# Mutating a nanobody against an Actinomadura DUF6907 protein

The target was a DUF6907 domain-containing protein from Actinomadura.

Target sequence, possibly a single domain: MNTITTRDGLQVTLQPCPTWCTTDHFDPGTYLHLEDGFHHLSEPVDILTTDISRIPDGEPTTVQMRLKAFTAPLNAAPGPTRVELALLDNEDAAVELTPQLARRIAAALHALGERAER

Starting nanobody, numbered sequentially along the chain: QVQLQESGGGLVQAGGSLRLSCAASGRISDFDIMGWFRKAPGKEREFVAAIFLLDDYTYYADSVKGRFAFSRDNAKNTVYLQMNSLKPEDTAVYYCVAIQFDRGSRLSDSAFSYWGQGTQVTVSS

Structure prediction before any mutation:
């Protein structure tokens, strides 16, 4: 049971996290403002690209993927689970994907990878 | 600065219907979630309904499921809450909320919320 104290001094027990959530929502340094809501995040899957086409002044991109869900303000149950796909470098870029779109992208990447080996 | 203006509240008899509107000063497509919350006398604010703008997934509190319907009109930059089969327990000030995820730091699980001033709904028995 995970309990927080609101700005008004009320003790509130948050709904249980999704089973895949690894975010510590109750870290004292991570004050939750009930009016803003918060994310649940899974352990990321990181894939470091090994194909560096530039010399050492470039940094390889990390492809980061994880599950993500948002709990609306005031302790509502988490909303739908999405897949976050991110490219981590100096300018970071990310998209949120429905499960269906994530599967379509995976299938396309798989097929293109096979074609490129031929 | 985002501003939200609710309208459509009023007095209605039990079993009746009302439609709340929320107009945003910016484009609603710039947010990740639009929602409705309510505050009844003697109670804390509670969640009513939300729509996730990525795919129009709509989510409702158990107390209103099947009676309330969330919708949006991007051309009018407005979201709506259709409230049917109203009960005296639905009496509250209803707030529109816009939520934007904090994309400036992926180490943060935070979001920014913008709240309207509220509109009163009163359901008489």
């Amino acid at each position: 049971m995970n309990t927080i104290t609101t700005r008004d001094g009320l003790q509130v027990t948050l709904q249980p996290c999704p089973t895949w959530c690894t975010t510590d929502h109750f870290d004292p340094g991570t004050y939750l403002h009930l009016e803003d809501g918060f994310h649940h995040l899974s352990e990321p899957v990181d894939i470091l690209t090994t194909d560096i086409s530039r010399i050492p002044d470039g940094e390889p991109t990390t492809v980061q993927m994880r599950l993500k869900a948002f709990t609306a303000p005031l302790n509502a149950a988490p909303g739908p689970t999405r897949v976050e796909l991110a490219l981590l470098d100096n300018e970071d870029a990310a998209v949120e994907l429905t499960p269906q779109l994530a599967r379509r992208i995976a299938a396309a990447l798989h097929a293109l990878g096979e074609r490129a080996e031929r | 600065q985002v501003q939200l203006q609710e309208s459509g509240g009023g007095l209605v008899q039990a079993g009746g219907s009302l439609r709340l509107s929320c107009a945003a000063s910016g484009r609603i497509s710039d947010f990740d979630i639009m929602g409705w919350f309510r505050k009844a006398p003697g109670k804390e604010r509670e969640f009513v309904a939300a729509i996730f703008l990525l795919d129009d997934y709509t989510y409702y509190a158990d107390s209103v499921k099947g009676r309330f319907a969330f919708s949006r009109d991007n051309a009018k930059n407005t979201v709506y809450l259709q409230m049917n089969s109203l009960k005296p327990e639905d009496t509250a000030v209803y707030y529109c909320v816009a939520i934007q995820f904090d994309r400036g730091s992926r180490l943060s699980d935070s979001a920014f919320s913008y709240w309207g001033q509220g509109t009163q709904v009163t359901v008489s028995s």

All structures and effects described here were predicted by computer, and none was measured in an experiment.

Variant 1. The first mutation was phenylalanine 101 to isoleucine, in the nanobody's CDR3, where the ring had rested against the target's His39, Phe70 and Glu96. Predicted affinity fell, and the starting design remained the parent. The variant could not be placed reliably on the target, but a shorter, β-branched side chain may have covered this patch poorly.

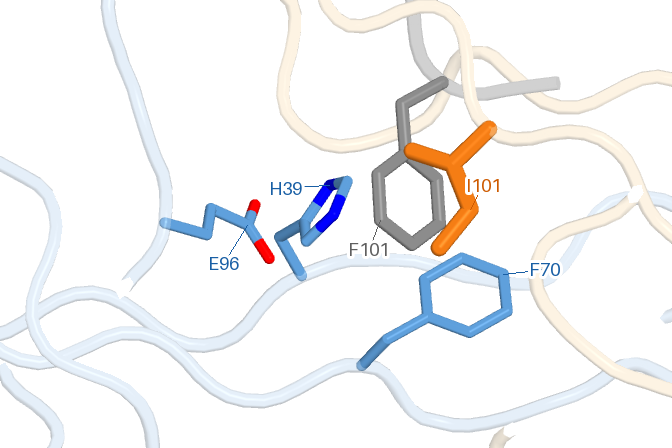
Phenylalanine 101 (gray) to isoleucine (orange), with the target's His39, Phe70 and Glu96 in blue. Throughout, dashed lines are the polar contacts of just the one model drawn; the discussion ignores those that don't recur across predictions.

Variant 2. Tyrosine 57 to proline in CDR2 was paired with phenylalanine 101 to tryptophan. Tyr57 had lain against the target's Pro80, and Phe101 against its His39, Phe70 and Glu96. Predicted affinity fell sharply, and both mutations were dropped. No dependable model of the complex emerged. Proline could have distorted the backbone, or tryptophan could have been too bulky.

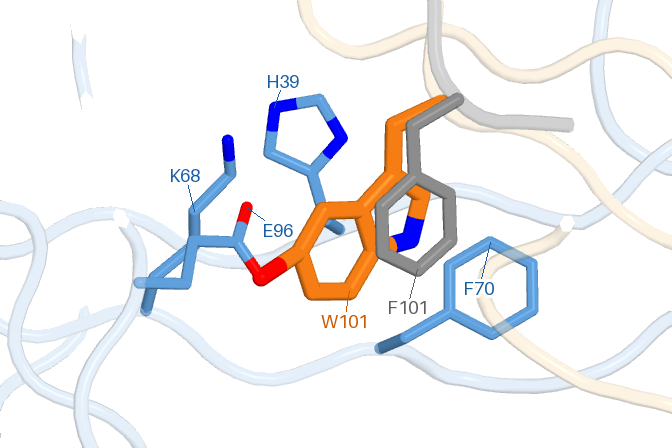
Phenylalanine 101 to tryptophan, beside the target's His39, Lys68, Phe70 and Glu96.

Variant 3. Aspartate 109 to tyrosine altered a CDR3 residue that touched the target's His39 and shared a backbone-to-backbone hydrogen bond with it. Predicted affinity held about level, so the parent stayed. Tyr109 kept that bond and reached the target's Thr23 and Leu41. The nanobody's Arg106 gained a hydrogen bond to target Gln64 and a salt bridge to Glu84, while its Ser113 lost backbone-mediated bonds with target Glu35 and Asp36. Gains and losses may have cancelled.

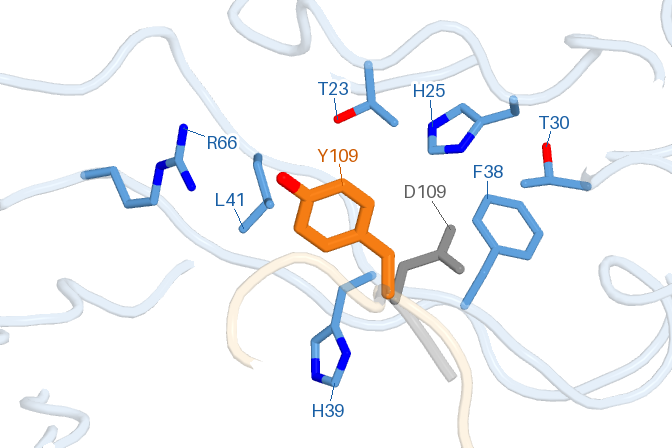
Aspartate 109 to tyrosine, with target residues including Thr23, His39 and Leu41.

Variant 4. Tyrosine 59 to glutamate in CDR2 came with phenylalanine 101 to histidine. Tyr59 had only grazed the target's Ala77, whereas Phe101 covered its His39, Phe70 and Glu96. A large fall in predicted affinity ruled the pair out, and the binding geometry was uncertain. A polar ring may suit the target's Phe70 poorly, although the glutamate could also have been responsible.

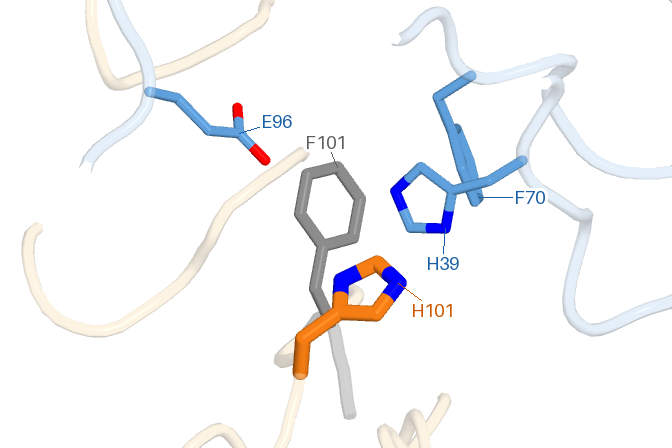
Phenylalanine 101 to histidine, overlaid on the parent's pose near target His39, Phe70 and Glu96.

Variant 5. Phenylalanine 112 to tyrosine added a hydroxyl to a CDR3 residue that just brushed the target's Asp36. Predicted affinity was essentially unchanged, and the mutation was not kept. Tyr112 made the same marginal contact, which suggests that the hydroxyl found no useful partner.

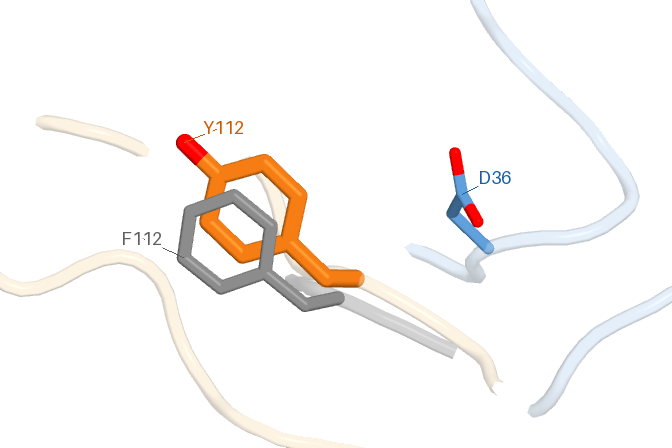
Phenylalanine 112 to tyrosine, next to the target's Asp36.

Variant 6. In CDR2, phenylalanine 52 to tyrosine was combined with leucine 53 to valine. Phe52 had sat on the target's Gly79 and Pro80, while Leu53 had no lasting contact. With predicted affinity about the same, the parent was retained. Tyr52 leaned on target Pro80 and Arg82, and Val53 stayed disengaged. The nanobody's Arg106 bonded to target Gln64 and Glu84 but also approached Arg66, whose like charge may have offset the benefit.

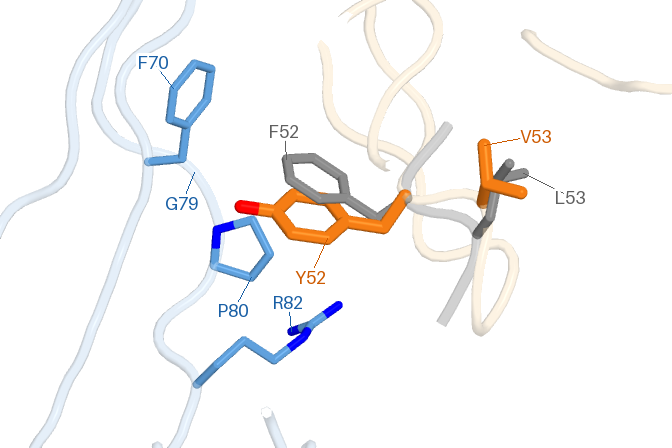
Phenylalanine 52 to tyrosine and leucine 53 to valine, with target Phe70, Gly79, Pro80 and Arg82.

Variant 7. Phenylalanine 52 to tyrosine, over the target's Gly79 and Pro80, was next paired with serine 113 to tryptophan. This CDR3 serine had hydrogen-bonded to the target's Asp36 and the backbone of Glu35. Predicted affinity fell, and neither mutation was carried forward. There was no trustworthy pose to inspect. Since Tyr52 had been tolerated in variant 6, the likelier cause was a bulky indole replacing a small hydrogen-bonding group beside an acidic loop.

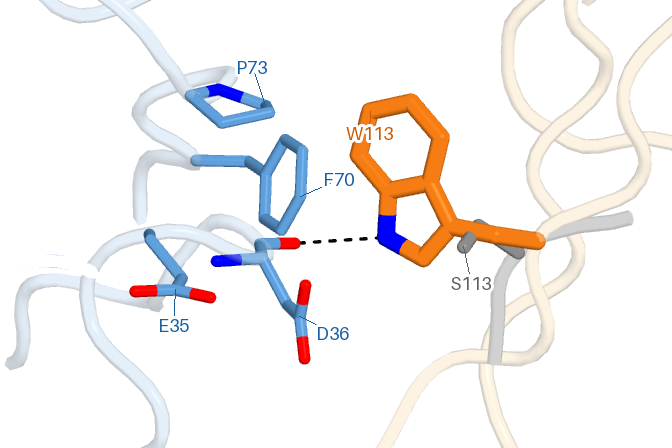
Serine 113 to tryptophan, among the target's Glu35, Asp36, Phe70 and Pro73.

Variant 8. Phenylalanine 52 to tryptophan enlarged the ring lying on the target's Gly79 and Pro80. Predicted affinity rose, and this variant became the parent. Trp52 touched the same residues, so no new partner explained the gain. Glycine leaves the backbone exposed and proline offers a nonpolar ring, a surface that the broader indole probably covered more fully.

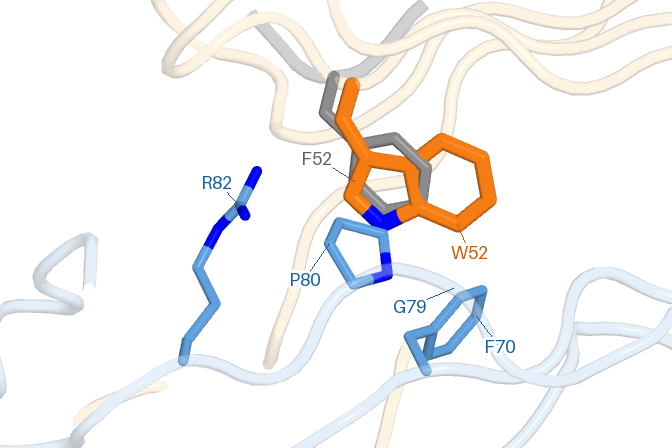
Phenylalanine 52 to tryptophan, with the target's Phe70, Gly79, Pro80 and Arg82.

Variant 9. Tyrosine 57 to arginine was made together with arginine 106 to tryptophan in CDR3. In the parent, Tyr57 rested on the target's Pro80, and Arg106 had no consistent contact. Predicted affinity fell steeply, and the pair was discarded. Without a reliable structure the cause stayed open. Variant 2 had also lost Tyr57, hinting that its ring mattered, but neither variant changed it alone.

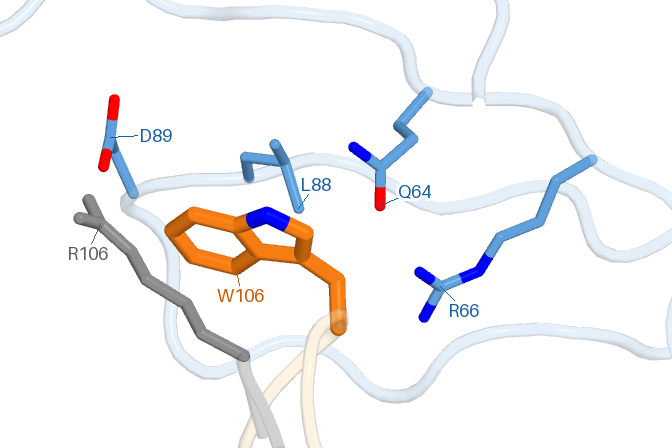
Arginine 106 to tryptophan, overlaid on the parent's pose near target Gln64, Arg66, Leu88 and Asp89.

Variant 10. Tyrosine 59 to glutamine replaced a CDR2 ring that, in this parent, lay against the target's Ala76 and Ala77. The result was a rise in predicted affinity, and Gln59 joined Trp52 in the parent. The glutamine hydrogen-bonded to target Asn75 and to the backbone of Ala77 and Pro78, while the nanobody's framework Phe47 moved from target Ala76 to Asn75. A flexible amide, able to both donate and accept hydrogen bonds, probably matched this loop's exposed polar groups better than the ring had.

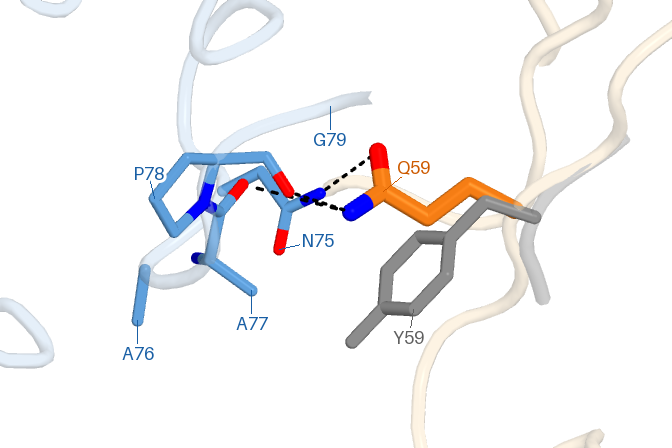
Tyrosine 59 to glutamine, along the target loop from Asn75 to Gly79.

Variant 11. Tryptophan 52 to lysine exchanged the indole, now touching the target's Phe70 as well as Gly79 and Pro80, for a charged chain. Predicted affinity fell a long way, so Trp52 stayed. The complex could not be modelled with confidence. Lysine presumably lacked the flat face this surface favored, and the target's nearby Arg82 may have repelled it.

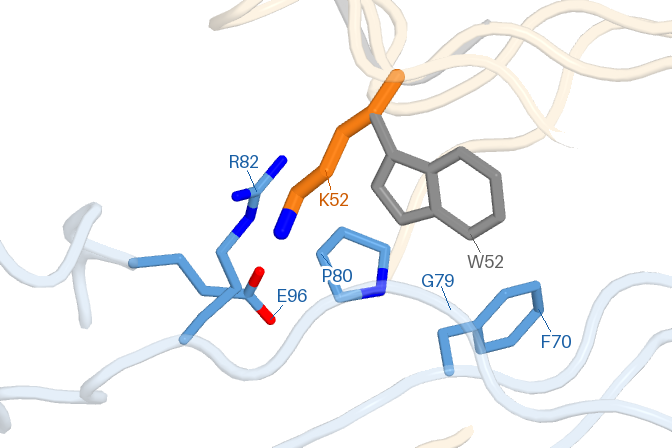
Tryptophan 52 to lysine, overlaid on the parent's pose near target Phe70, Gly79, Pro80 and Arg82.

Variant 12. Phenylalanine 101 to isoleucine was repeated in the current parent, where the ring still met the target's His39, Phe70 and Glu96. The fall in predicted affinity was large, and Phe101 was kept. Ile101 reached only Phe70, and the nanobody shifted on the target. Among other rearrangements, its Leu54 left target Arg82, and its Phe47 traded target Ala72 and Asn75 for Ala76. Position 101 therefore seemed to help seat the whole binder.

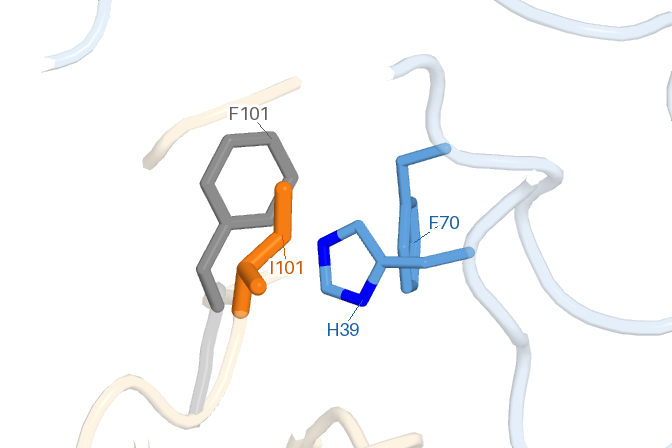
Phenylalanine 101 to isoleucine, with the parent overlaid on the variant's pose beside target His39 and Phe70.

Variant 13. Phenylalanine 101 to leucine put isoleucine's isomer at the same target patch of His39, Phe70 and Glu96. Predicted affinity scarcely moved, and the parent stood. Leu101 held His39 and Phe70 but not Glu96. The nanobody's Arg106 also lost contact with target Leu88, and its Ser113 lost a hydrogen bond to target Asp36. An aromatic ring was apparently dispensable here. Leucine branches farther from the backbone than isoleucine does, which may have let it mimic phenylalanine's shape.

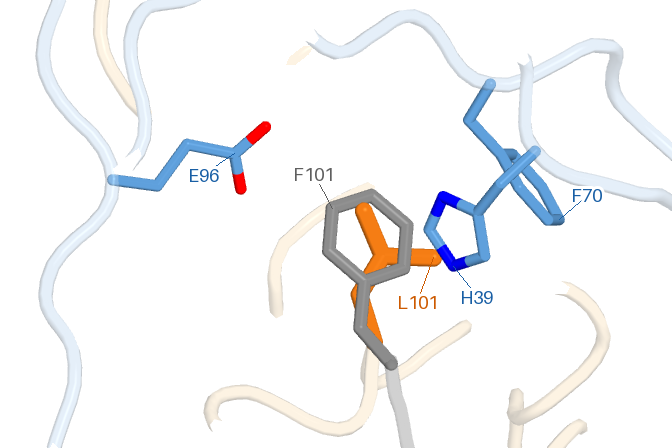
Phenylalanine 101 to leucine, facing the target's His39, Phe70 and Glu96.

Variant 14. Serine 108 to tyrosine and aspartate 109 to proline changed neighbors in CDR3. Ser108 had no stable contact, while Asp109 touched the target's His39 and bonded to its backbone. Predicted affinity rose, and both mutations entered the parent. Tyr108 found no steady partner, and Pro109 nestled against target His39 and Leu41. Proline has no backbone NH to donate, but the backbone of the nanobody's Ser110 now bonded to His39, and its Ser113 gained a bond to the backbone of target Glu35. Reaching Leu41 had not sufficed in variant 3, so proline may have helped by stiffening the loop, though neither mutation was tested alone.

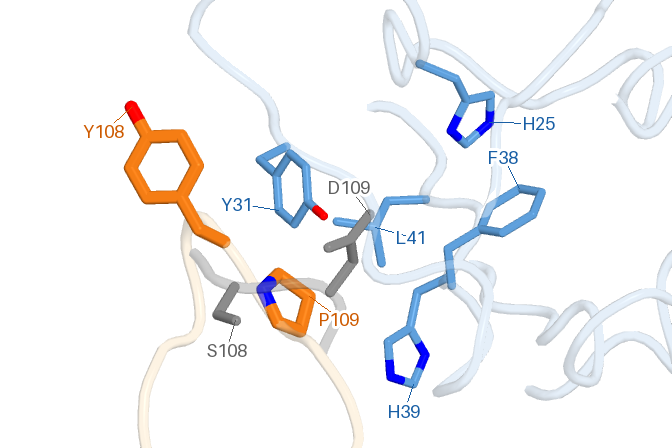
Serine 108 to tyrosine and aspartate 109 to proline, with target residues including Phe38, His39 and Leu41.

Variant 15. Glutamine 100 to threonine accompanied serine 113 to asparagine, both in CDR3. Gln100 had no persistent contact, and Ser113 hydrogen-bonded to the target's Glu35 backbone and Asp36. There was no appreciable change in predicted affinity, and the pair was not adopted. Thr100 remained uninvolved, while Asn113 bonded to the backbone of both target residues and stayed against Asp36, plausibly an even exchange.

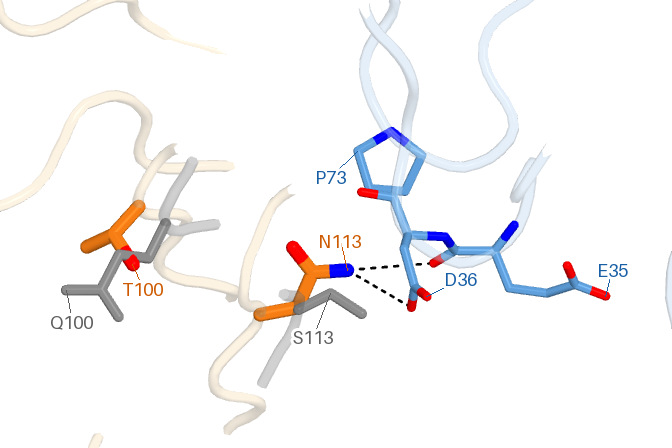
Glutamine 100 to threonine and serine 113 to asparagine, with target Glu35, Asp36 and Pro73.

Variant 16. Serine 113 to asparagine was then made alone, again replacing the partner of the target's Glu35 and Asp36. Predicted affinity stayed about level, leaving the parent in place. Asn113 made the same contacts as in variant 15, suggesting that either small polar residue could serve and that Thr100 had masked nothing.

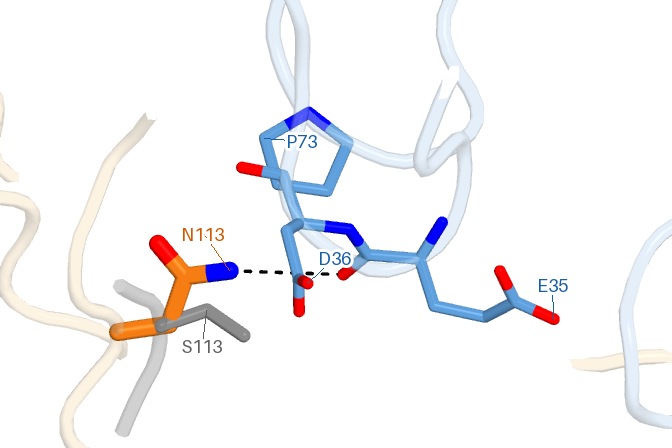
Serine 113 to asparagine, beside the target's Glu35, Asp36 and Pro73.

The best design was variant 14, which carried phenylalanine 52 to tryptophan, tyrosine 59 to glutamine, serine 108 to tyrosine and aspartate 109 to proline. Its predicted affinity was far above that of the starting nanobody, and its interface was modelled with moderate confidence.

Final sequence: QVQLQESGGGLVQAGGSLRLSCAASGRISDFDIMGWFRKAPGKEREFVAAIWLLDDYTQYADSVKGRFAFSRDNAKNTVYLQMNSLKPEDTAVYYCVAIQFDRGSRLYPSAFSYWGQGTQVTVSS

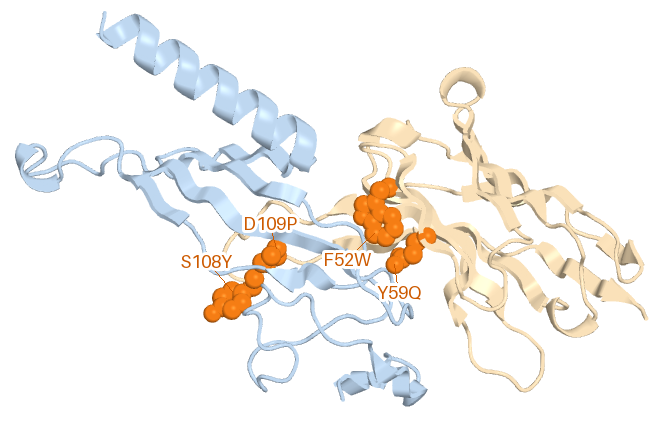
The final complex, with the target in pale blue, the nanobody in pale orange and the mutated side chains as orange spheres.

The predictions favor a binder with a nonpolar center and polar contacts around it. In the final model, the nanobody's Ile33, Ile99, Phe101 and Ala111 gathered on the target's Phe70, while framework Phe37, Arg45 and Phe47 lined the target loop from Ala72 to Asn75. The nanobody's Asp55 and Arg106 formed salt bridges with target Arg82 and Glu84, respectively. Most of these positions were never mutated, so their importance rests on the modelled contacts.

Among the binder positions tested, the predictions favor a broad aromatic at 52 over the target's Gly79 and Pro80, and glutamine at 59 to bond with its Asn75 and the nearby backbone. They favor phenylalanine or leucine at 101 to span target His39 and Phe70, the Tyr108 and Pro109 pair in CDR3, and serine or asparagine at 113 beside target Glu35 and Asp36. They argue against lysine at 52 and isoleucine at 101. On the weaker evidence of paired mutations, they also discourage replacing Tyr57, or placing glutamate at 59, histidine at 101, or tryptophan at 101, 106 or 113.